# Reading an antibody interface with XkdR

The target is XkdR, a bacterial protein of the phage-like element PBSX. The sequence used here may be a single domain of it.

Target sequence: MRLSEAIKHLAVGAVDAESPVELLPAEVVSVSPVEIKLKENSKLIIPEDAIIIPKRMQSGGDDALEPGDRLMTAALTGGQSFFILDKV

Starting antibody Fv: VH: QVQLVESGGGVVRPGRSLRLSCAASGFTFSSYAMNWVRQAPGKGLEWVAYILIGGALKYYRDSVKGRFTISRDDSKNTLYLQMNSLRTEDTAVYYCARAAPVPVGGVIYTNTMDVWGLGTTVTVSS VL: DIVMTQSPLSLSVTPGEPASISCRSSQSLVDFNGQSLLDWYLQKPGHSPQLLIYLASNRASGVPDRFSGSGSGTEYTLKISRVEAEDVGVYYCMQSLGSSSTFGQGTKLEIK

Predicted structure:
Amino acid sequence: MRLSEAIKHLAVGAVDAESPVELLPAEVVSVSPVEIKLKENSKLIIPEDAIIIPKRMQSGGDDALEPGDRLMTAALTGGQSFFILDKV
Amino acid sequence: QVQLVESGGGVVRPGRSLRLSCAASGFTFSSYAMNWVRQAPGKGLEWVAYILIGGALKYYRDSVKGRFTISRDDSKNTLYLQMNSLRTEDTAVYYCARAAPVPVGGVIYTNTMDVWGLGTTVTVSS
Amino acid sequence: DIVMTQSPLSLSVTPGEPASISCRSSQSLVDFNGQSLLDWYLQKPGHSPQLLIYLASNRASGVPDRFSGSGSGTEYTLKISRVEAEDVGVYYCMQSLGSSSTFGQGTKLEIK
């Protein structure tokens, strides 16, 4: 067995056991309040209360969110919280 | 009582336009995403279009994209479907349907259609 | 588009007997949150469609408990434990995972 195959097998096993963070592409739908949609399920509404917005992207920040902005998000705790990583 | 009533159907020739309306009552229309679904005579159900709360987000089946426009006027509790460049294959009963908000954890699913209208008939024929 | 395939397309059932309708998708309907984005609808003769089951296994308000949904991934089943005359109609599954929703072909249920 190659080392790379063993590492891949261990990584998959660890991910399945721990309810891992999912990296999910998203898009800003509105900004007052902030709501985003996921590319995977575009009819799922993620309300502002479930979104963790970096200070730079908040209203008045250097990179404030605008409708249509494309995002990468991290879904935490099995989809209970969504951290905006960056615009993409 | 929750109710959806479609209107604006009729008989038209190919290439013409129609605008369907769906009047909502008995619920806070502005709080719900909405759909159009159609059914050709003797055939199954076919989803047509979706519009989110507030109207910023719209989706269409590929065969109507660029020809049909879904819209809403929350002040009139009315959903619309503007159908341009109609084809014979657009012949169907058109239903409007309310998307049920289903909260699961911190997110809200609007994928499910819990209330349907009575339908309005569109016939496109030469 | 995700293709939804129902079987059987037609079903004739003696009153009081069980019925089972299956629905298969061309790809998994399970989202990141573990939810199966599959609904069941009934269209009774001469009526608009009505919701029976949402998110694979949840009964809609007012739906009798003789109706149940199960399945995950690409295979889903609607069961009626004891068919009644009022259950006659066409049953549709629908996926809503993507921006486009798609229905199965429908299963016509009749009473023998």
């Amino acid at each position: 067995m190659r080392l790379s195959e063993a590492i891949k097998h261990l990584a998959v096993g660890a991910v399945d056991a721990e309810s891992p963070v999912e990296l999910l592409p998203a898009e800003v739908v509105s900004v007052s309040p902030v709501e985003i949609k996921l590319k995977e399920n575009s009819k799922l509404i993620i309300p502002e209360d479930a979104i963790i917005i970096p200070k730079r992207m908040q209203s008045g920040g250097d990179d404030a969110l605008e409708p249509g902005d494309r995002l990468m998000t991290a879904a935490l705790t099995g989809g209970q919280s969504f951290f905006i990583l960056d615009k993409v | 009582q929750v109710q959806l009533v479609e209107s604006g159907g009729g008989v038209v020739r190919p290439g013409r336009s129609l605008r369907l309306s769906c009047a909502a009552s008995g619920f806070t229309f502005s709080s719900y995403a909405m759909n159009w679904v159609r059914q050709a005579p003797g055939k199954g159900l076919e989803w047509v279009a979706y519009i989110l709360i507030g109207g910023a987000l719209k989706y269409y089946r590929d065969s109507v994209k660029g020809r049909f426009t879904i819209s809403r006027d929350d002040s009139k509790n009315t959903l619309y479907l503007q159908m341009n460049s109609l084809r014979t294959e657009d012949t169907a009963v058109y239903y409007c349907a309310r998307a049920a908000p289903v909260p699961v954890g911190g997110v809200i699913y609007t994928n499910t259609m819990d209330v349907w209208g009575l339908g309005t008939t569109v016939t496109v024929s030469s | 588009d995700i293709v939804m395939t129902q079987s059987p397309l037609s079903l004739s059932v003696t009153p009081g007997e069980p019925a089972s309708i299956s629905c298969r998708s061309s790809q998994s309907l399970v989202d990141f949150n573990g939810q199966s984005l599959l609904d069941w609808y009934l269209q009774k003769p001469g009526h608009s469609p009505q919701l029976l089951i949402y998110l694979a296994s949840n009964r809609a308000s007012g739906v009798p408990d003789r109706f149940s949904g199960s399945g995950s991934g690409t295979e889903y089943t609607l069961k009626i434990s004891r068919v009644e005359a009022e259950d006659v109609g066409v049953y549709y599954c629908m996926q809503s995972l993507g921006s486009s929703s798609t229905f199965g072909q429908g299963t016509k249920l009749e009473i023998k």

The site centers on the target strand running through Leu44, Ile45 and Ile46, the preceding loop from Glu40 to Lys43, and nearby Phe82. Positions are numbered sequentially along each chain, rather than by an antibody scheme. Every structure here is computed rather than measured, as is every gain, loss or tie. Each variant is built on the best design so far, the incumbent, and compared with it.

## 1. Heavy 54 and light 99

Q: What does heavy G54N/light S99D do?

A: It scores above the start and becomes the incumbent. Heavy Asn54 in CDR-H2 only grazes target Ser30, and light Asp99 in CDR-L3, like the serine, brushes target Ser42 and Lys43. Larger changes occur elsewhere, including new packing of heavy Ala56 against target Val29. The benefit may be indirect, and neither substitution can be credited alone.

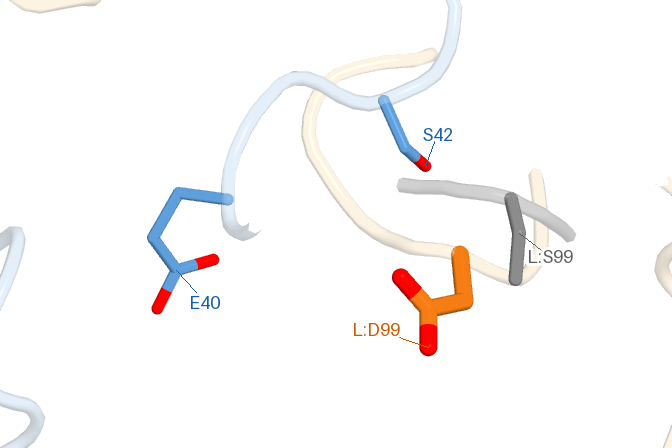
Light S99D is shown with the old side chain in gray, the new one in orange, and target Glu40 and Ser42 in blue. In every panel, a dashed line is a polar contact in that particular model; only those that persist from model to model count as bonds in the text.

## 2. Heavy 53

Q: How does heavy I53H fare in CDR-H2?

A: Predicted binding is far stronger, and the substitution is kept. Isoleucine hardly reaches target Glu35, whereas histidine hydrogen-bonds to it, as heavy Asn54 now does too. Giving this carboxylate polar partners in place of a hydrocarbon likely explains the gain.

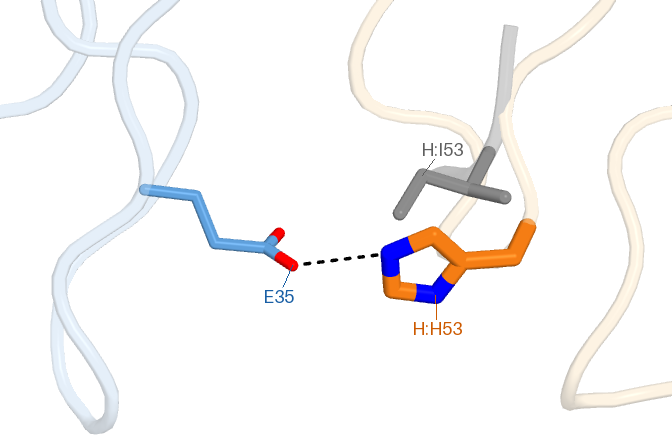
Heavy I53H is shown beside target Glu35.

## 3. Heavy 50

Q: What happens when heavy Y50D puts an acid beside target Lys43?

A: The variant scores below the incumbent. Aspartate still packs against the lysine and adds a salt bridge, but heavy Ala56 and Tyr59 lose contacts with target Val29 and Ser42, respectively. The aromatic ring may support CDR-H2 in a way a charge pair cannot.

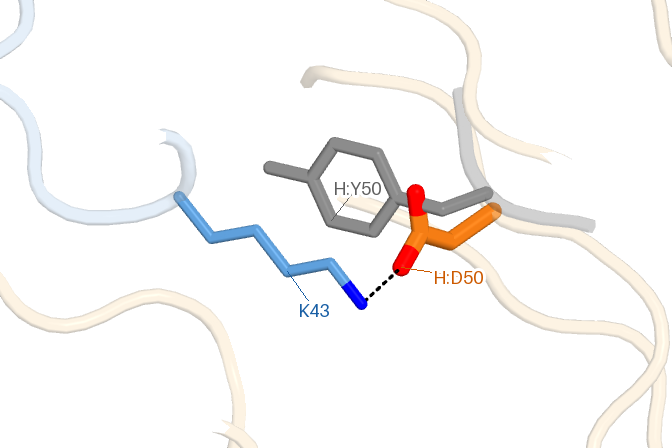
Heavy Y50D is shown with target Lys43.

## 4. Heavy 106

Q: What follows from heavy G106S in CDR-H3?

A: Predicted binding is about the same, so glycine stays. Serine turns a glancing contact with target Gln80 into packing and hydrogen bonds. Meanwhile heavy Val107 loses its packing against target Ile46, which may offset them.

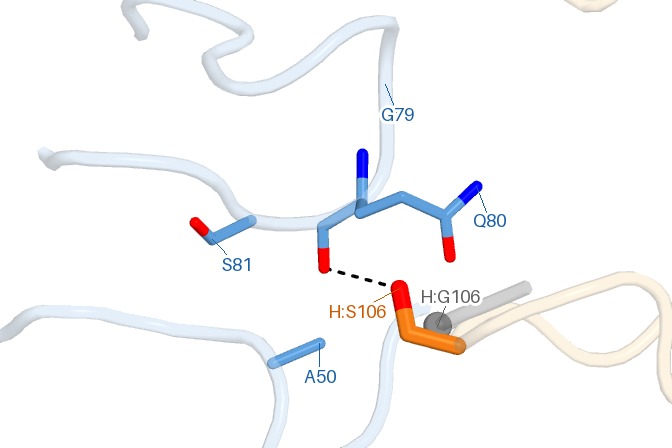
Heavy G106S is shown among target Ala50, Gly79, Gln80 and Ser81.

## 5. Heavy 107

Q: How does the longer side chain of heavy V107M compare?

A: It scores level with the incumbent and is not kept. Methionine retains valine's packing against target Leu44 and Phe82 but trades Ile46 for Gly79. This hydrophobic patch seems to accept more than one nonpolar shape.

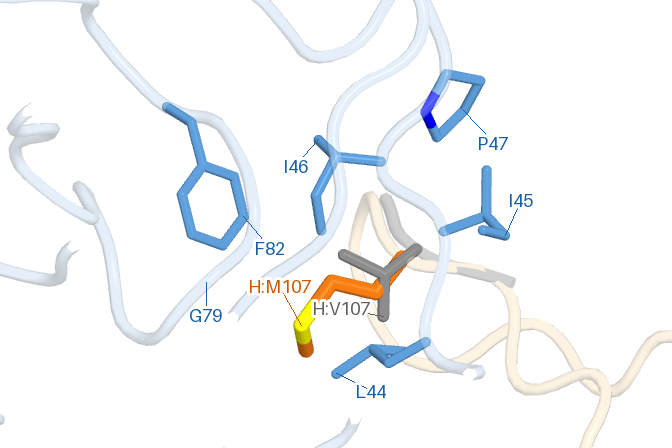
Heavy V107M is shown with target Leu44, Ile46, Gly79 and Phe82.

## 6. Heavy 103 and light 97

Q: What do the arginines of heavy P103R/light L97R do?

A: Together they are predicted to stabilize the complex, and both carry forward. Heavy Arg103 forms a salt bridge with target Asp49, where proline had no lasting contact. Light Arg97 exchanges leucine's packing against target Asn41 for packing and a salt bridge with Glu40. Both complement acidic residues, but their contributions are not separated.

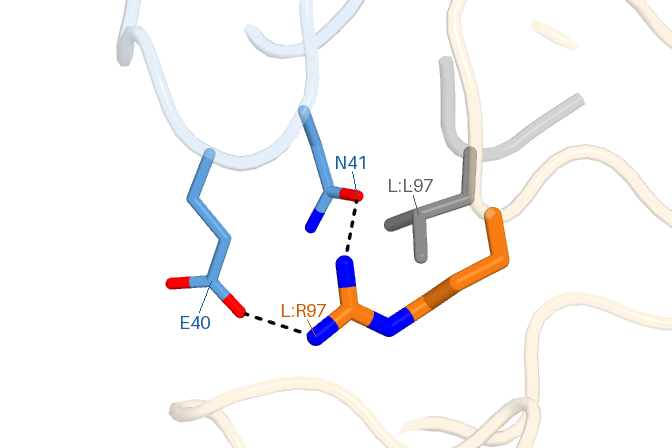
Light L97R is shown beside target Glu40 and Asn41.

## 7. Light 97

Q: What if light R97T replaces that new light-chain arginine?

A: This variant scores above the incumbent and takes its place. The salt bridge to target Glu40 gives way to a hydrogen bond from threonine's backbone to target Asn41. Elsewhere, heavy Asn54 gains hydrogen bonds to target Ser30 and Glu35. The Glu40 bridge thus appears dispensable, perhaps because holding a flexible arginine in place has a cost.

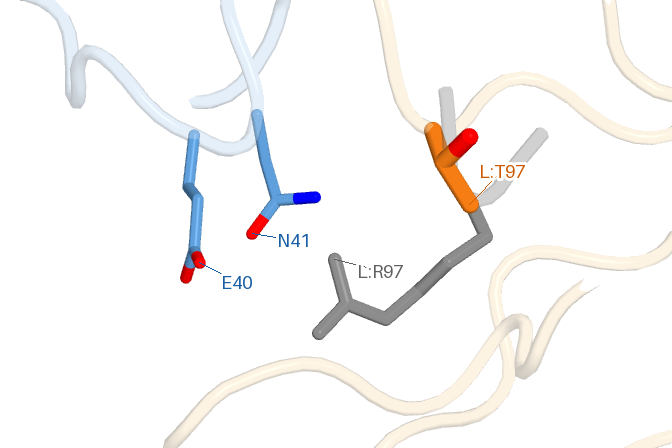
Light R97T is shown with target Glu40 and Asn41.

## 8. Heavy 106

Q: How does the interface respond to heavy G106E?

A: Predicted binding is far weaker. In the current incumbent, heavy Gly106 shares a backbone hydrogen bond with target Gly79. Glutamate loses it and, while packing against target Ala50 and Gln80, brings its negative charge close to Asp49. Both repulsion and the lost bond plausibly contribute.

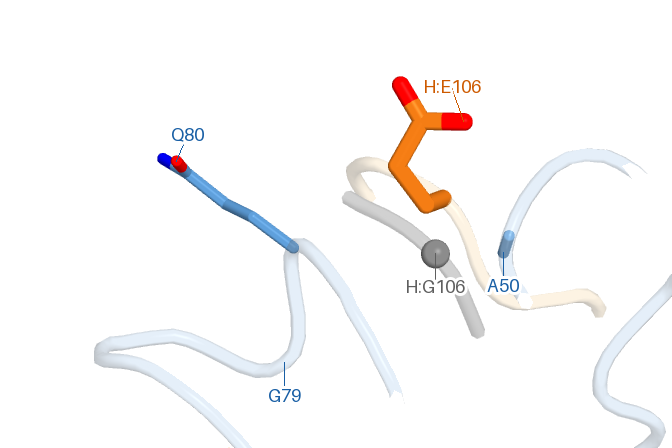
Heavy G106E is shown near target Ala50, Gly79 and Gln80.

## 9. Heavy 110 and light 33

Q: Where does heavy T110V/light N33F rank?

A: It scores below the incumbent. Light Asn33 only skims target Gly78, whereas phenylalanine packs against Leu38, Leu44, Gly79 and Phe82. Heavy Val110 keeps the backbone pairing with target Lys43 but lacks the hydroxyl that also bonded to that backbone. This loss, or accompanying shifts in CDR-H2, may outweigh the new packing, though neither substitution is tested alone.

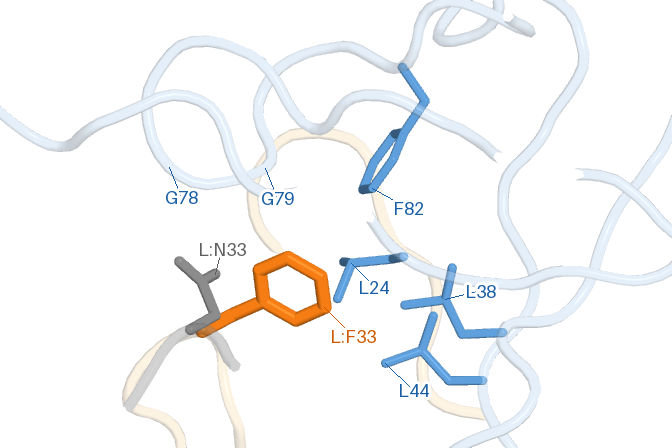
Light N33F is shown with target Leu38, Leu44, Gly78, Gly79 and Phe82.

## 10. Heavy 111

Q: What is the effect of heavy N111L?

A: It is predicted to destabilize the complex. Leucine packs against target Lys43 and Leu44, which asparagine only brushes, while CDR-H2 loses contacts with target Val29 and Ser30. Other contacts form, so the cause is unclear.

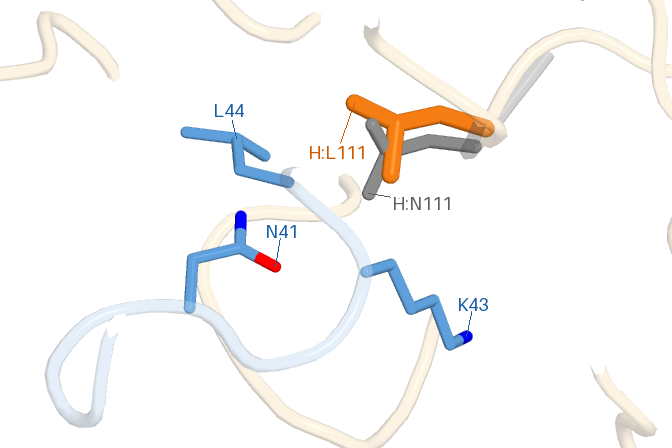
Heavy N111L is shown beside target Asn41, Lys43 and Leu44.

## 11. Heavy 50 and 107

Q: How does heavy Y50E/V107I perform?

A: It scores far below the incumbent. Heavy Ile107 touches the same target residues as valine, and heavy Glu50 adds a salt bridge to target Lys43. However, heavy Asn54 and Ala56 lose their contacts with target Ser30, Glu35 and Val29, echoing the CDR-H2 disturbance seen with Y50D.

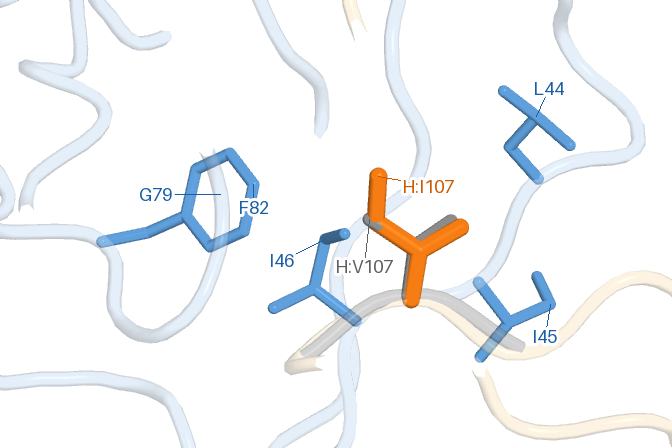
Heavy V107I is shown with target Leu44, Ile46 and Phe82.

## 12. Heavy 107

Q: And what does heavy V107I do alone?

A: Predicted binding is essentially unchanged, and valine stays. Both branched side chains rest against target Leu44, Ile46 and Phe82. This points to heavy Y50E as the likely source of the previous variant's large drop.

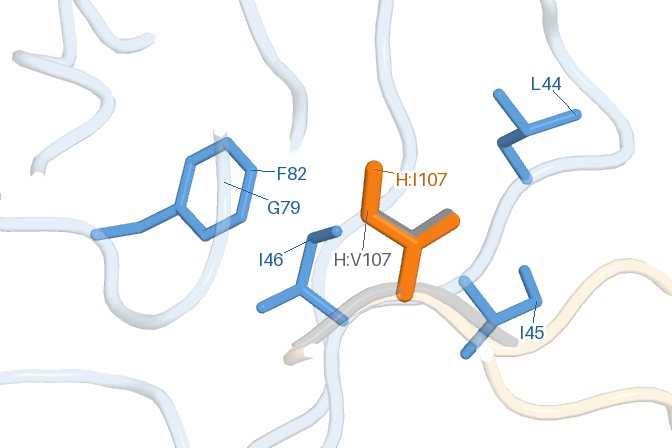
Heavy V107I is shown among target Leu44, Ile45, Ile46, Gly79 and Phe82.

## 13. Heavy 111 and light 32

Q: What comes of heavy N111G/light F32Y?

A: The pair roughly ties with the incumbent and is set aside. Heavy Asn111 has little target contact for glycine to lose. Light Tyr32 keeps phenylalanine's packing against target Leu24, Leu38, Gly79 and Phe82, though not Glu22. Both changes look mild, but opposing effects could cancel.

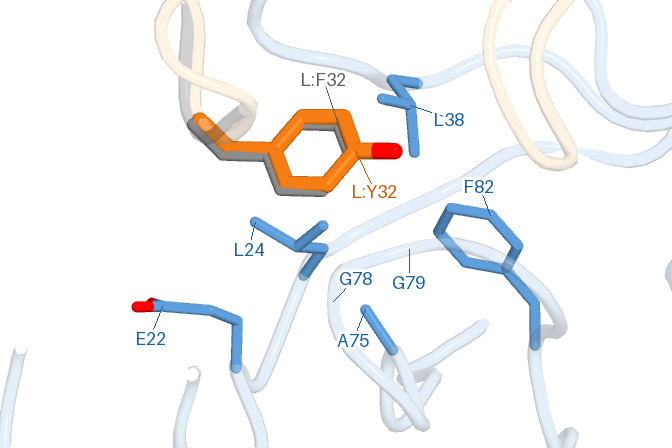
Light F32Y is shown with target Glu22, Leu24, Leu38, Gly79 and Phe82.

## 14. Heavy 105 and 107

Q: How does CDR-H3 take heavy G105Q/V107L?

A: The pair is predicted to destabilize the complex greatly. Glutamine packs against target Gln80, which glycine only grazes, and leucine keeps valine's partners. Yet heavy Arg103 loses its salt bridge to target Asp49, and heavy Asn54 its bonds to target Ser30 and Glu35. The loops may shift, but the responsible substitution is not isolated.

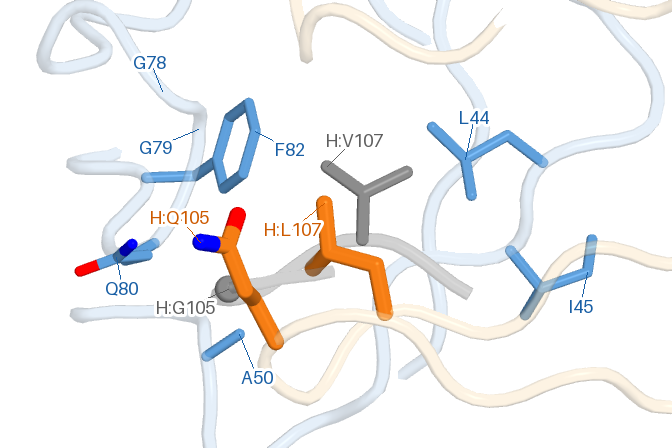
Heavy G105Q/V107L is shown with target Leu44, Gly79, Gln80 and Phe82.

## 15. Heavy 57 and light 32

Q: What do the larger side chains of heavy L57Y/light F32W bring?

A: Predicted binding is weaker. Heavy Tyr57 retains leucine's packing against target Val29 and Lys37 and adds hydrogen bonds to Glu27 and the Val28 backbone. Light Trp32 extends its packing to target Ala75. However, heavy Asn54 and Ala56 lose their previous contacts, suggesting that added bulk at either position displaces CDR-H2.

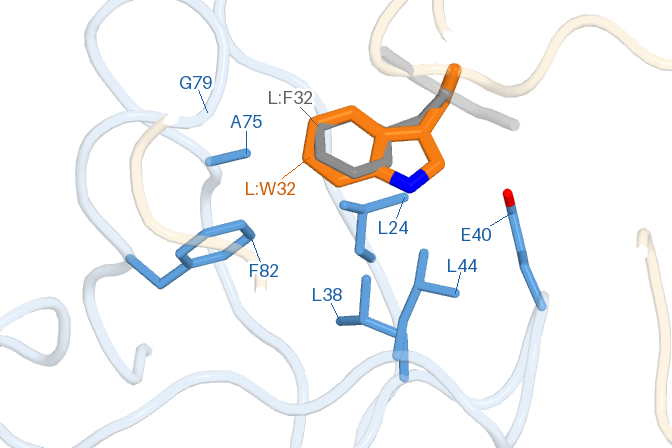
Light F32W is shown among target Leu24, Leu38, Ala75, Gly79 and Phe82.

## 16. Heavy 105

Q: Where does heavy G105L land?

A: It scores about even with the incumbent, which stays. Leucine packs against target Gly79 and Gln80, where glycine makes only faint contact, and nothing else changes. There seems to be room here, so simply losing this glycine is unlikely to explain variant 14.

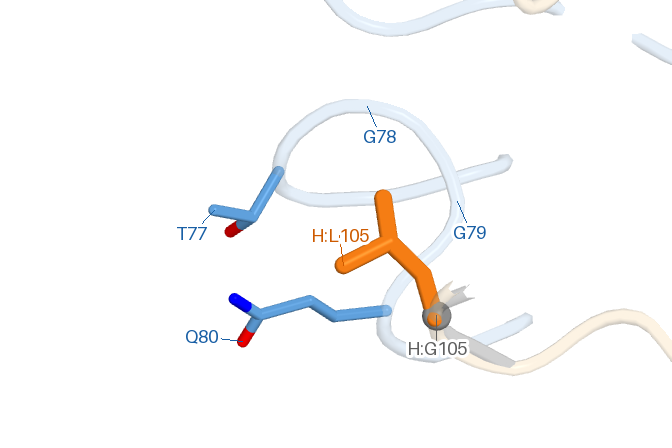
Heavy G105L is shown beside target Thr77, Gly78, Gly79 and Gln80.

## 17. Heavy 57 and 106

Q: What results from heavy L57W/G106R?

A: The variant scores far below the incumbent. Heavy Trp57 adds packing against target Glu27, while heavy Asn54 and Ala56 again lose their previous contacts. Heavy Arg106 bonds to the backbone of target Asp49 and packs against Ala50, but gives up the backbone pairing with Gly79. Either substitution, or both, could be responsible.

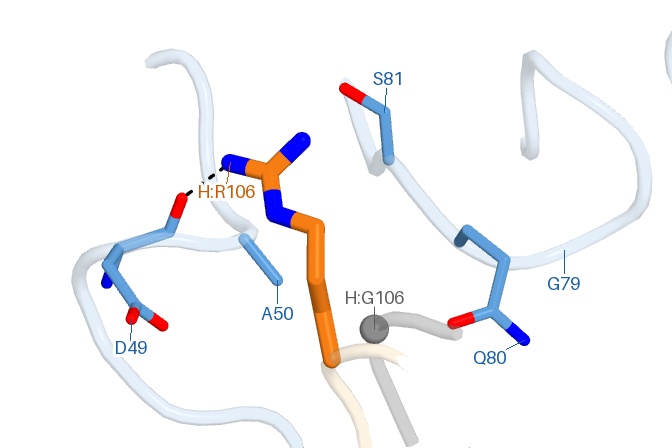
Heavy G106R is shown with target Asp49, Ala50, Gly79 and Gln80.

## The best design and what XkdR wants

Variant 7 is the overall best, with far stronger predicted binding than the start and a confidently modelled interface. It carries heavy I53H/G54N/P103R and light L97T/S99D.

Final sequence: VH: QVQLVESGGGVVRPGRSLRLSCAASGFTFSSYAMNWVRQAPGKGLEWVAYILHNGALKYYRDSVKGRFTISRDDSKNTLYLQMNSLRTEDTAVYYCARAAPVRVGGVIYTNTMDVWGLGTTVTVSS VL: DIVMTQSPLSLSVTPGEPASISCRSSQSLVDFNGQSLLDWYLQKPGHSPQLLIYLASNRASGVPDRFSGSGSGTEYTLKISRVEAEDVGVYYCMQSTGDSSTFGQGTKLEIK

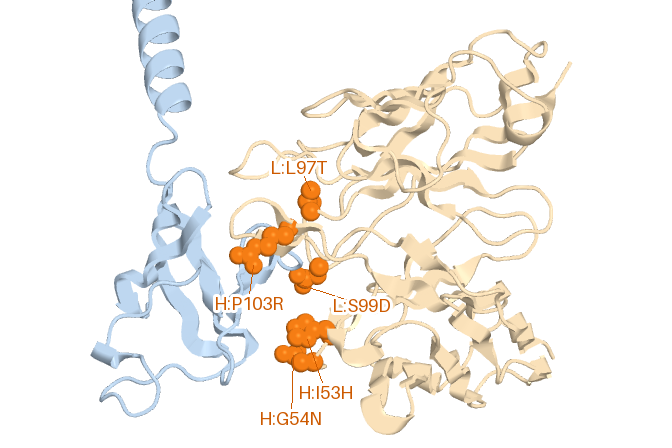
The whole complex is shown with the target in pale blue, the binder in pale orange, and side chains that differ from the start as orange spheres.

The predictions favor a CDR-H3 that pairs backbone to backbone with the target: heavy Gly106 with Gly79, Ile108 with Ile45, and Thr110 with Lys43. Beside it, valine, isoleucine or methionine at heavy 107 covers target Leu44 and Phe82, and an aromatic ring at light 32 covers target Leu24 and Leu38.

Around this core they favor polar partners, most clearly heavy His53 for target Glu35. The best design also sets heavy Asn54 against target Ser30 and Glu35, heavy Arg103 against target Asp49, and small polar residues at light 97, 99 and 101 along target Asn41 to Lys43. At heavy 50, tyrosine is preferred beside target Lys43.

The predictions disfavor acids at heavy 50, glutamate at heavy 106 and leucine at heavy 111. Paired substitutions also suggest caution with arginine at heavy 106, aromatics at heavy 57, loss of the heavy Thr110 hydroxyl, and heavy G105Q/V107L. Added packing or a new salt bridge often fails to improve predicted binding, so judge each substitution by what happens across the whole interface.